# Mutating a nanobody against ribosomal protein L11 methyltransferase

The target is the 50S ribosomal protein L11 methyltransferase from Xanthomonadaceae.

Target sequence: ERLGGGDVLDFGCGSGILALAALKLGAVYAVGVDNDPQALLASRENALRNRVAERLEVYLPAEAPVRRYPVVVANILASTLVALAERLAGYVAPGGRLALSGILRGEEEEVLRCYAVWLDVLGCEEEDGWIRIDGVRRC

Starting nanobody, numbered sequentially along the chain: DVQLVESGGGLVQPGGSLRLSCAASESTISDFDMAWYRQGPGEQRELVAVIAPMGIILYADSVKGRFTISRDNAKNMVYLLMSNLRPEDTAVYYCNRFDFEPWGQGTQVTVSS

Here is the predicted structure of the unmutated complex.
Amino acid sequence: ERLGGGDVLDFGCGSGILALAALKLGAVYAVGVDNDPQALLASRENALRNRVAERLEVYLPAEAPVRRYPVVVANILASTLVALAERLAGYVAPGGRLALSGILRGEEEEVLRCYAVWLDVLGCEEEDGWIRIDGVRRC
Amino acid sequence: DVQLVESGGGLVQPGGSLRLSCAASESTISDFDMAWYRQGPGEQRELVAVIAPMGIILYADSVKGRFTISRDNAKNMVYLLMSNLRPEDTAVYYCNRFDFEPWGQGTQVTVSS
């Protein structure tokens, strides 16, 4: 949610649109991760067209750098969010922000329980049947 | 052909509020990342906020905490609620799919005492 002056990880980035939006809204650098090679190609092409190619890197999950980010966004299905919770939380720097989406109304309780291990939840918002959860990584 | 029509602009005093609306016709917008942009006098068009189909919302630092983007897919609408307006928010505001052309006419917001 806060983007200024920091790096962003977009997990499940697809064609890279959210990563690109983050860069245009103040992020310094963005990393996109997606298991579809066509999504990675599309992300690179979109970054070039938007003149931010030097500020975006994209990877398959197995190739993604092992590091922490001040901001992590994951826009993937709730079942995958639960299955990958330790990995996704591990990308978040202490005190960093994690935004989770791809959660349908009714699925949020399981996701909240799962991530409470690592996060202080700041909000759980619904928009048009979809839930967004925002949290801060505890140290 | 997707047609997007912005409305709700106007003249308002500093500290005031306005709610902008974006009505889509001809095509549904439910699957697209939708965005508000603005262009001030003599300035380049800048991204203000983005809302994704599955609920991620991003804001420019200059408007965070003051502006709220939302959508109503059943009505094929996107909104921008602007609060605590400042003179520097004066601009023509445009609604569009993120990173898509062409642009509509926009709606003028003027913040002046």

All structures and effects here are computational predictions, and none has been confirmed by experiment.

## 1. What do I to T at position 57 and L to V at position 58 do?

In the nanobody's CDR2 loop, I57 grazes target R132, while L58 rests against target L3 and the helix residues A21, A22 and L25.

Result: Predicted affinity falls, and the starting design remains the parent sequence. The variant has no reliable placement on the target. Valine may be too short to reach the helix, though either mutation could be responsible.

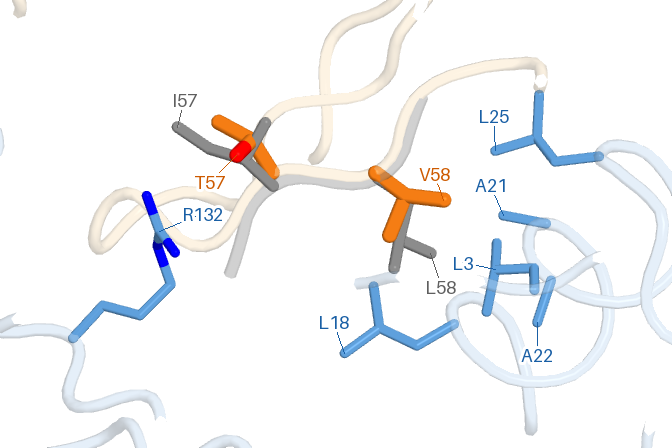
T57 and V58 overlaid on the parent pose near target A21, L25 and R132, with old side chains gray, new ones orange and target residues blue. Here and below, any dashes link polar atoms that lie close in one sampled model; only those that persist from model to model count as bonds in the text.

## 2. How does L to Q at position 58 fare?

Polar glutamine replaces the leucine lying against target L3, A21, A22 and L25.

Result: The variant is predicted to bind worse and is dropped. Its binding mode is uncertain, but an amide is probably a poor match for this nonpolar patch.

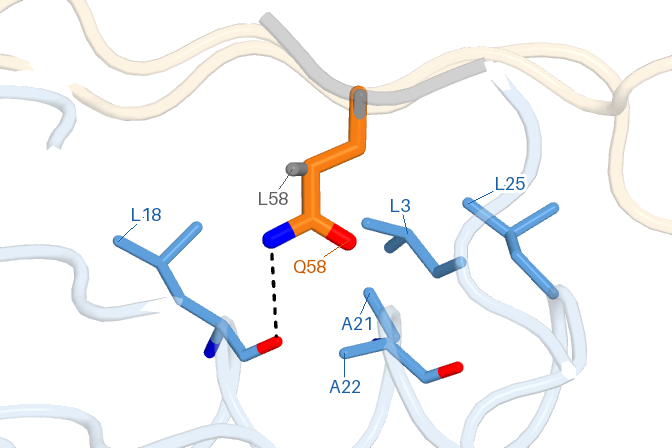
L to Q at position 58, beside target L3, A21, A22 and L25.

## 3. What about A to N at position 52 with I to M at position 56?

Both CDR2 residues touch the target's helical L18, and I56 also meets target S101 on a strand.

Result: Predicted affinity increases, and this becomes the parent sequence. N52 hydrogen-bonds to target N75, while M56 keeps the old contacts and reaches target V73 and A99. The new bond, methionine's longer reach across the strands, or both may account for the gain.

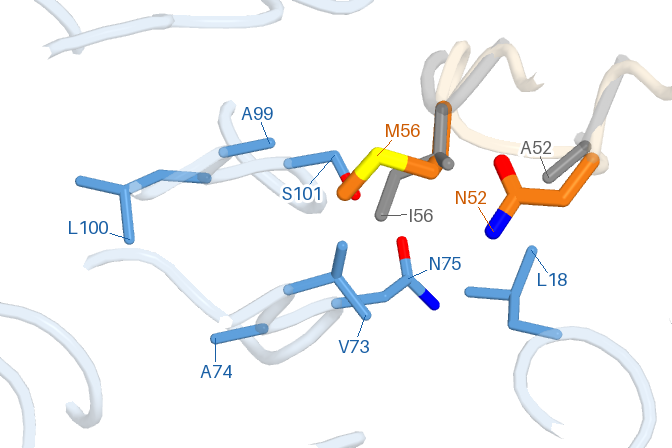
The new N52 and M56 among target L18, V73, N75, A99 and S101.

## 4. What follows from G to N at position 55?

Lacking a side chain, G55 in CDR2 uses its backbone to hydrogen-bond to target R132.

Result: The mutation is computed to be favorable and is kept. N55 retains that bond, adds others to the target's R132 and the backbone of E125 and W130, and lies against E127 and W130. Elsewhere, nanobody D61 meets target R2 and nanobody I51 leaves E127. An amide both donates and accepts hydrogen bonds, which likely suits these strands.

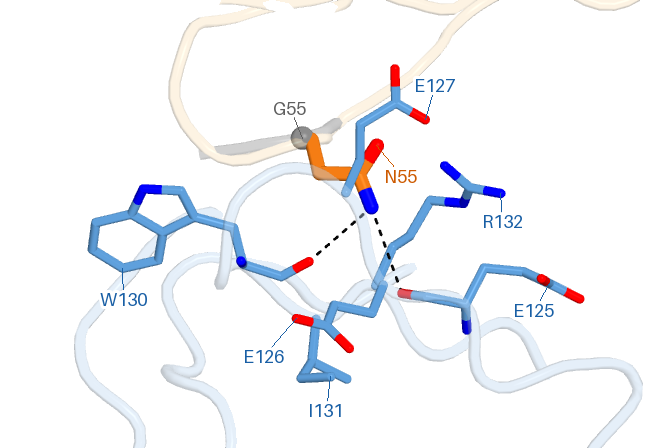
G to N at position 55, with target E125, E127, W130 and R132.

## 5. What happens with P to I at position 53 and F to R at position 98?

P53 in CDR2 only brushes target W130. F98 in CDR3 covers I17, L20, A21 and K24 on the target helix.

Result: Predicted affinity falls sharply, so the parent sequence stands. No dependable complex emerges. Placing a positive charge on a largely hydrophobic surface near target K24 is a plausible cause, but position 53 may contribute.

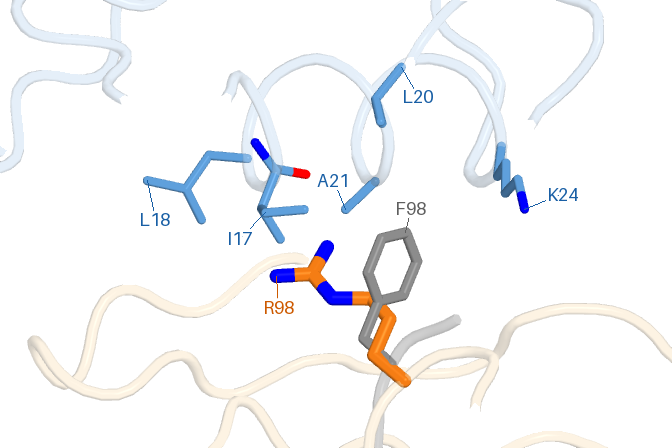
F to R at position 98, overlaid on the parent pose by target I17, L20, A21 and K24.

## 6. Does I to M at position 57 matter?

In the current parent sequence, I57 leans on R132 in a target strand.

Result: The mutation is predicted to impair binding severely and is discarded. The variant cannot be placed with confidence, so contacts offer no explanation. Perhaps branched isoleucine supports the local backbone better than flexible methionine.

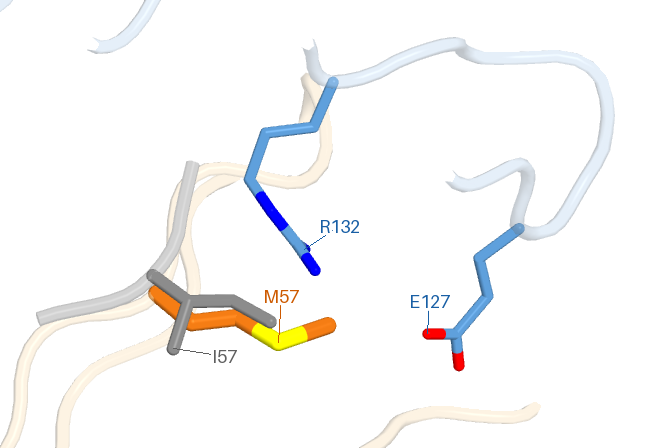
I to M at position 57, near target E127 and R132.

## 7. What does N to S at position 55 change?

N55 hydrogen-bonds to the target's R132 and the backbone of E125 and W130.

Result: Predicted affinity decreases, and asparagine stays. S55 keeps the backbone bond to R132 and finds the backbone of target E127, but loses the other links. Serine seems too short to bridge the same partners.

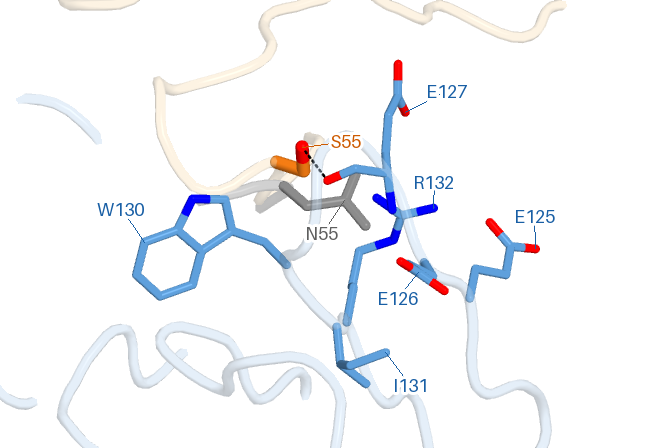
N to S at position 55, with target E125, E127, W130 and R132.

## 8. How do I to S at position 51 and M to K at position 54 fare?

In CDR2, I51 has no lasting target contact, while M54 touches target N75, G102 and W130.

Result: The variant is predicted to bind better, and both mutations carry forward. S51 grazes target E127. K54 stays against G102 and W130 and gains a backbone-to-backbone hydrogen bond with G102. Nanobody L47 also meets target A21, while N55 slips off E127. Since the new bond uses only backbone, the benefit may reflect how the loop settles more than lysine's charge.

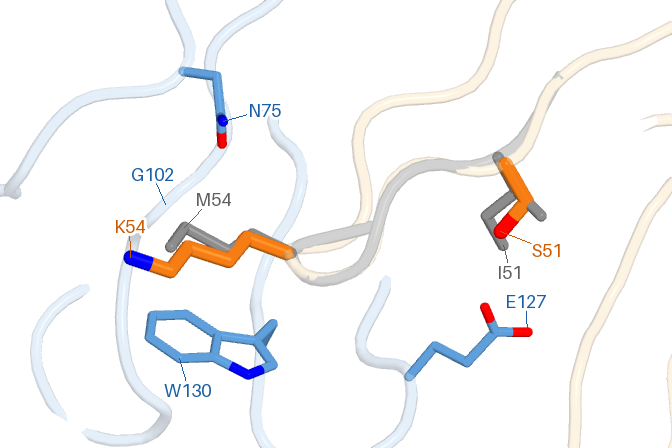
The new S51 and K54 with target N75, G102, E127 and W130.

## 9. Does D to G at position 31 matter?

D31 sits in CDR1 and makes no consistent contact with the target.

Result: Predicted affinity is essentially unchanged, and the parent sequence keeps D31. Glycine also finds no partner, probably because this position lies outside the interface.

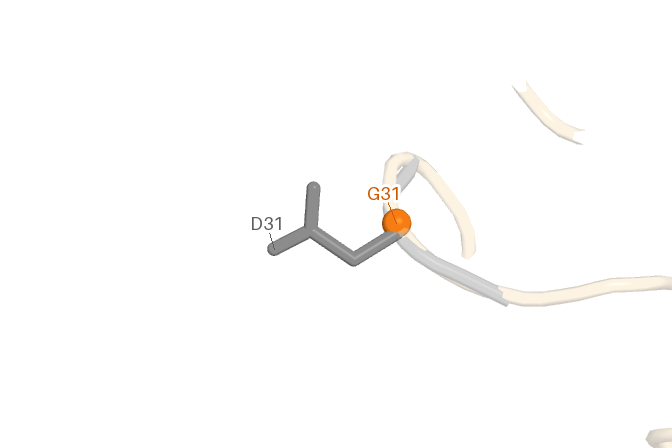
D to G at position 31, with no target residue close enough to draw.

## 10. What about L to I at position 58?

L58 lies on target A21, A22 and L25. Isoleucine has the same atoms but branches nearer the backbone.

Result: The swap is computed to be strongly unfavorable and is not kept. I58 touches target L3, L18 and L25 but loses both alanines. Hydrophobicity alone appears insufficient here, with leucine's shape fitting more closely over the small helix residues.

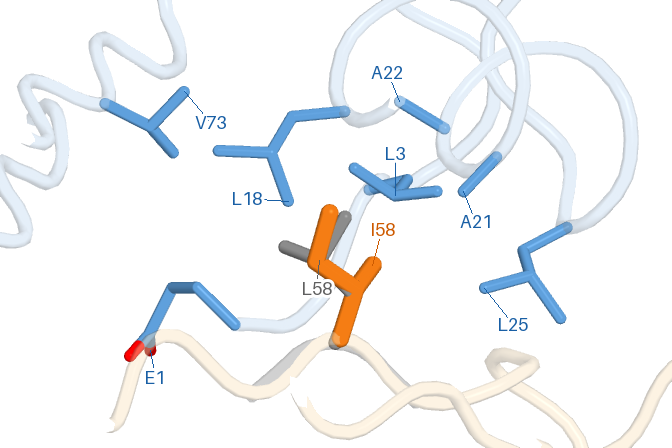
L to I at position 58, among target L3, L18, A21, A22 and L25.

## 11. What comes of P to K at position 53, N to S at position 55 and M to I at position 56?

P53 skims target W130, N55 bonds to target E125, W130 and R132, and M56 nestles among target L18, V73, A99, L100 and S101.

Result: Predicted affinity decreases steeply, leaving the parent sequence in place. K53 has no stable partner, S55 keeps only the backbone bond to R132, and I56 trades L100 for R132. Nanobody N52 and K54 gain contact with target N75, but the bonds from K54 to target G102 and D61 to target L3 disappear. The thinner hydrogen bonding probably explains part of the loss.

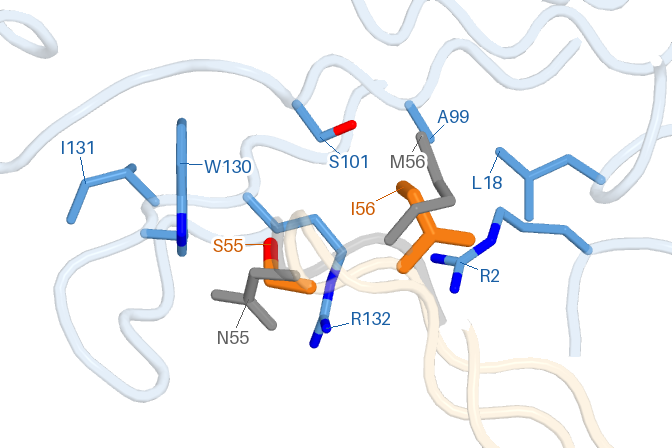
The new S55 and I56 near target L18, A99, S101, W130 and R132.

## 12. What do F to L at position 32, P to W at position 53 and K to Q at position 54 do?

F32 in CDR1 has no regular target partner. P53 lightly touches target W130, and K54 contacts target W130 and G102, bonding to the latter's backbone.

Result: Predicted affinity rises, giving a new parent sequence. W53 presses against W130, and Q54 keeps lysine's contacts while adding a hydrogen bond to target N75. L32 stays disengaged, and nanobody D61 loses its packing against target R2 and L3. The broad aromatic ring and the new amide bond are plausible contributors, though neither is tested alone.

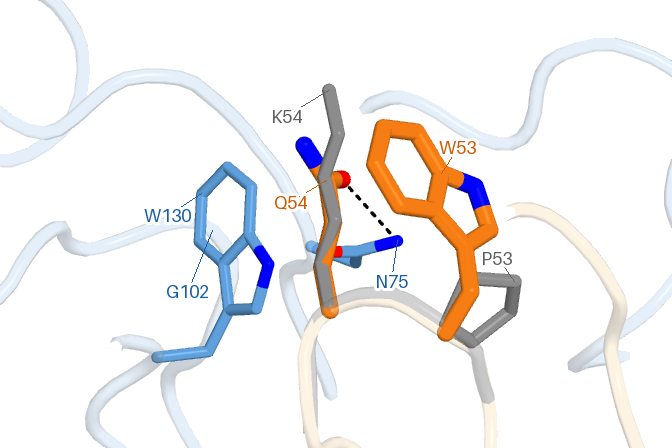
The new W53 and Q54 beside target N75, G102 and W130.

## 13. How do L to R at position 58 and F to H at position 98 fare?

Both residues sit on the target helix, L58 at A21, A22 and L25, and F98 at I17, L20, A21 and K24.

Result: This variant is predicted to bind far worse and is set aside. No trustworthy pose is found, possibly because both hydrophobic anchors become more polar at once.

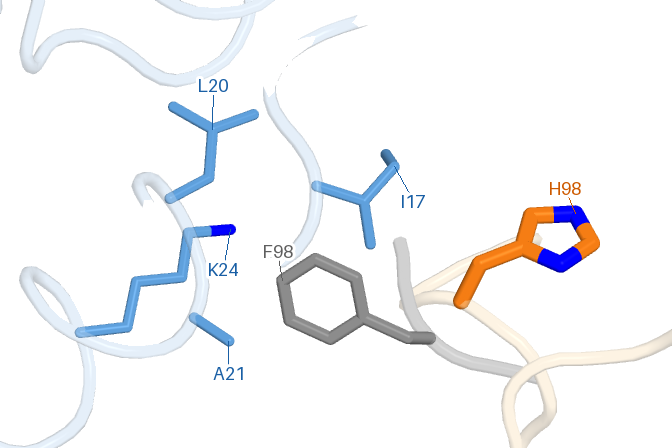
F to H at position 98, overlaid on the parent pose by target I17, L20, A21 and K24.

## 14. What about N to Y at position 52 with F to Y at position 98?

N52 hydrogen-bonds to target N75, and F98 lies along the target helix from I17 to K24.

Result: The pair is predicted to impair binding greatly, and neither is kept. The complex is too uncertain to interpret. Tyrosine may crowd position 52, or its hydroxyl may be awkward to bury at position 98.

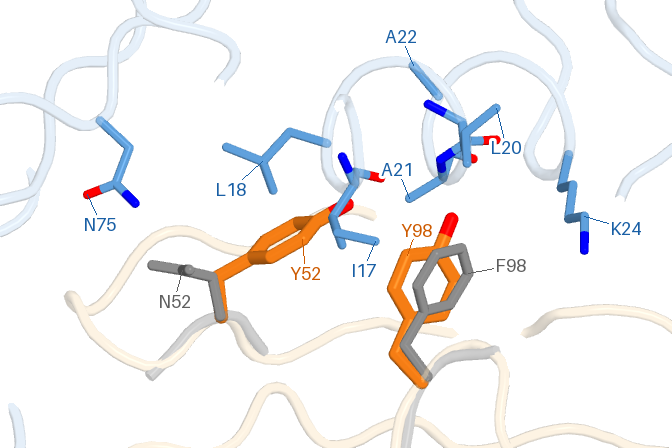
Y52 and Y98 overlaid on the parent pose near target I17, L18, A21, K24 and N75.

## 15. What follows from S to R at position 51 and N to V at position 52?

S51 just reaches target E127, while N52 holds its hydrogen bond to target N75.

Result: Predicted affinity falls a long way, and the parent sequence is retained. Nanobody R51 and R71 form salt bridges with E127, and V52 meets target I17 and L18. However, positions 52 and 54 both lose their bonds to N75, and W53 shifts from target W130 to N75. The added charge pairs apparently cannot offset a disturbed CDR2.

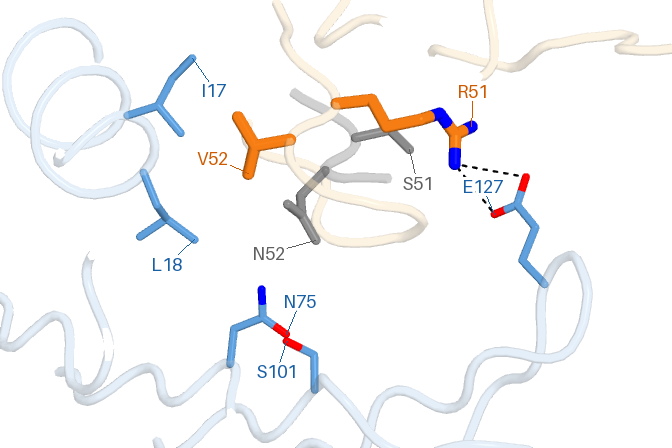
The new R51 and V52 with target I17, L18, N75 and E127.

## 16. What happens with D to G at position 33 and F to L at position 98?

D33 in CDR1 makes glancing contact with target I17, and F98 spans target I17, L20, A21 and K24.

Result: The combination is computed to be highly unfavorable and is dropped. G33 has no steady partner, and L98 reaches only I17 and A21. Other contacts go too, including nanobody L58 with target A21 and nanobody N73's bond to target D128. Leucine may cover too little of the helix, although glycine could also loosen CDR1.

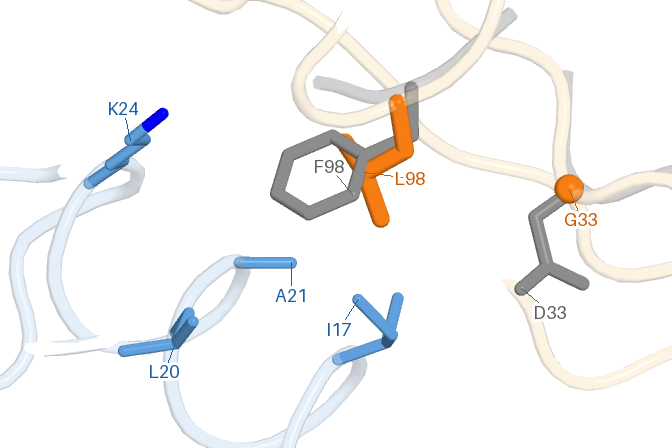
The new G33 and L98 with target I17, L20, A21 and K24.

## 17. What do I to D at position 57 and D to S at position 99 change?

I57 rests on target R132. D99 in CDR3 forms a salt bridge with target R49 and a hydrogen bond with target N50.

Result: Predicted affinity decreases greatly, so neither mutation carries forward. D57 makes a backbone bond to R132 but sits near the negative target E127. S99 keeps the N50 bond without the salt bridge, and nanobody F98 loses target K24. Added repulsion and lost attraction may both contribute.

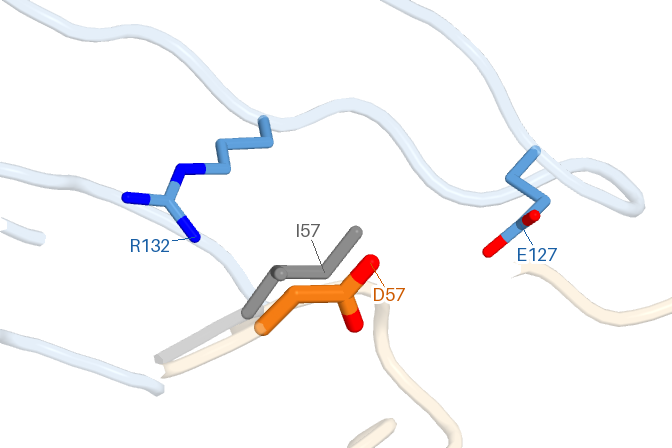
I to D at position 57, beside target E127 and R132.

## 18. What comes of D to F at position 33, Q to T at position 54 and M to N at position 56?

D33 brushes target I17, Q54 engages target N75, G102 and W130, and M56 lies among target L18, V73, A99, L100 and S101.

Result: The variant is predicted to bind much worse and is discarded. It has no convincing pose. Shorter, polar asparagine probably cannot fill methionine's mostly nonpolar site, but the other mutations may share the blame.

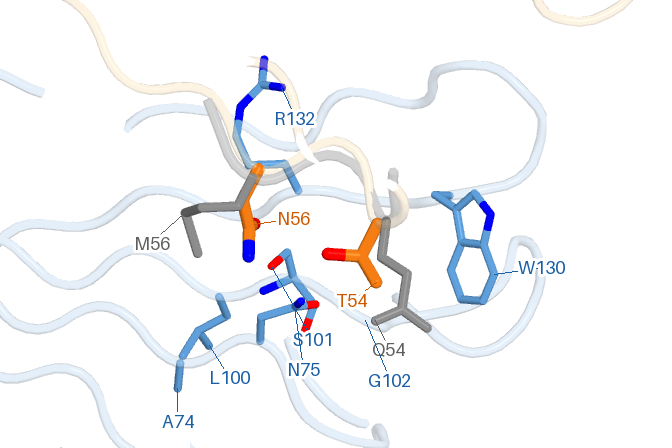
T54 and N56 overlaid on the parent pose near target N75, L100, S101, G102 and W130.

## What does this target want from a binder?

The best design is variant 12, predicted to bind far better than the starting nanobody. Its mutated residues are L32, S51, N52, W53, Q54, N55 and M56.

Final sequence: DVQLVESGGGLVQPGGSLRLSCAASESTISDLDMAWYRQGPGEQRELVAVSNWQNMILYADSVKGRFTISRDNAKNMVYLLMSNLRPEDTAVYYCNRFDFEPWGQGTQVTVSS

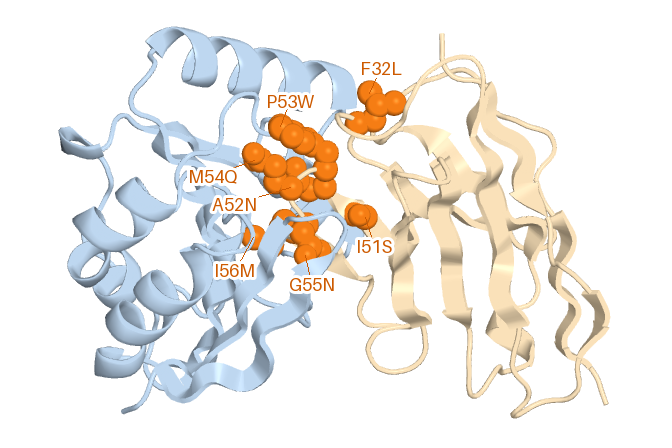
The final complex, with the target pale blue, the nanobody pale orange and side chains that differ from the start as orange spheres.

The predictions favor closely fitting hydrophobic side chains on the target helix from I17 to L25: leucine at nanobody position 58 and phenylalanine at 98. Even isoleucine is a poor substitute at 58. Every variant replacing F98 is predicted to bind much worse, though each also carries another mutation.

Along the target strands, they favor a CDR2 that mixes amides with nonpolar bulk. Nanobody N52 and Q54 bond to target N75, and N55 links target E125, W130 and R132. Nanobody W53 covers W130, the long M56 reaches target V73 and A99, and I57 rests on R132. Single mutations support N55 and I57, while the others are judged only in combination. In CDR3, acidic D99 complements target R49.

The predictions argue against polar or charged residues at the hydrophobic anchors, a shorter side chain at 55, and combinations that give up the N75 hydrogen bonds or put a negative charge near target E127.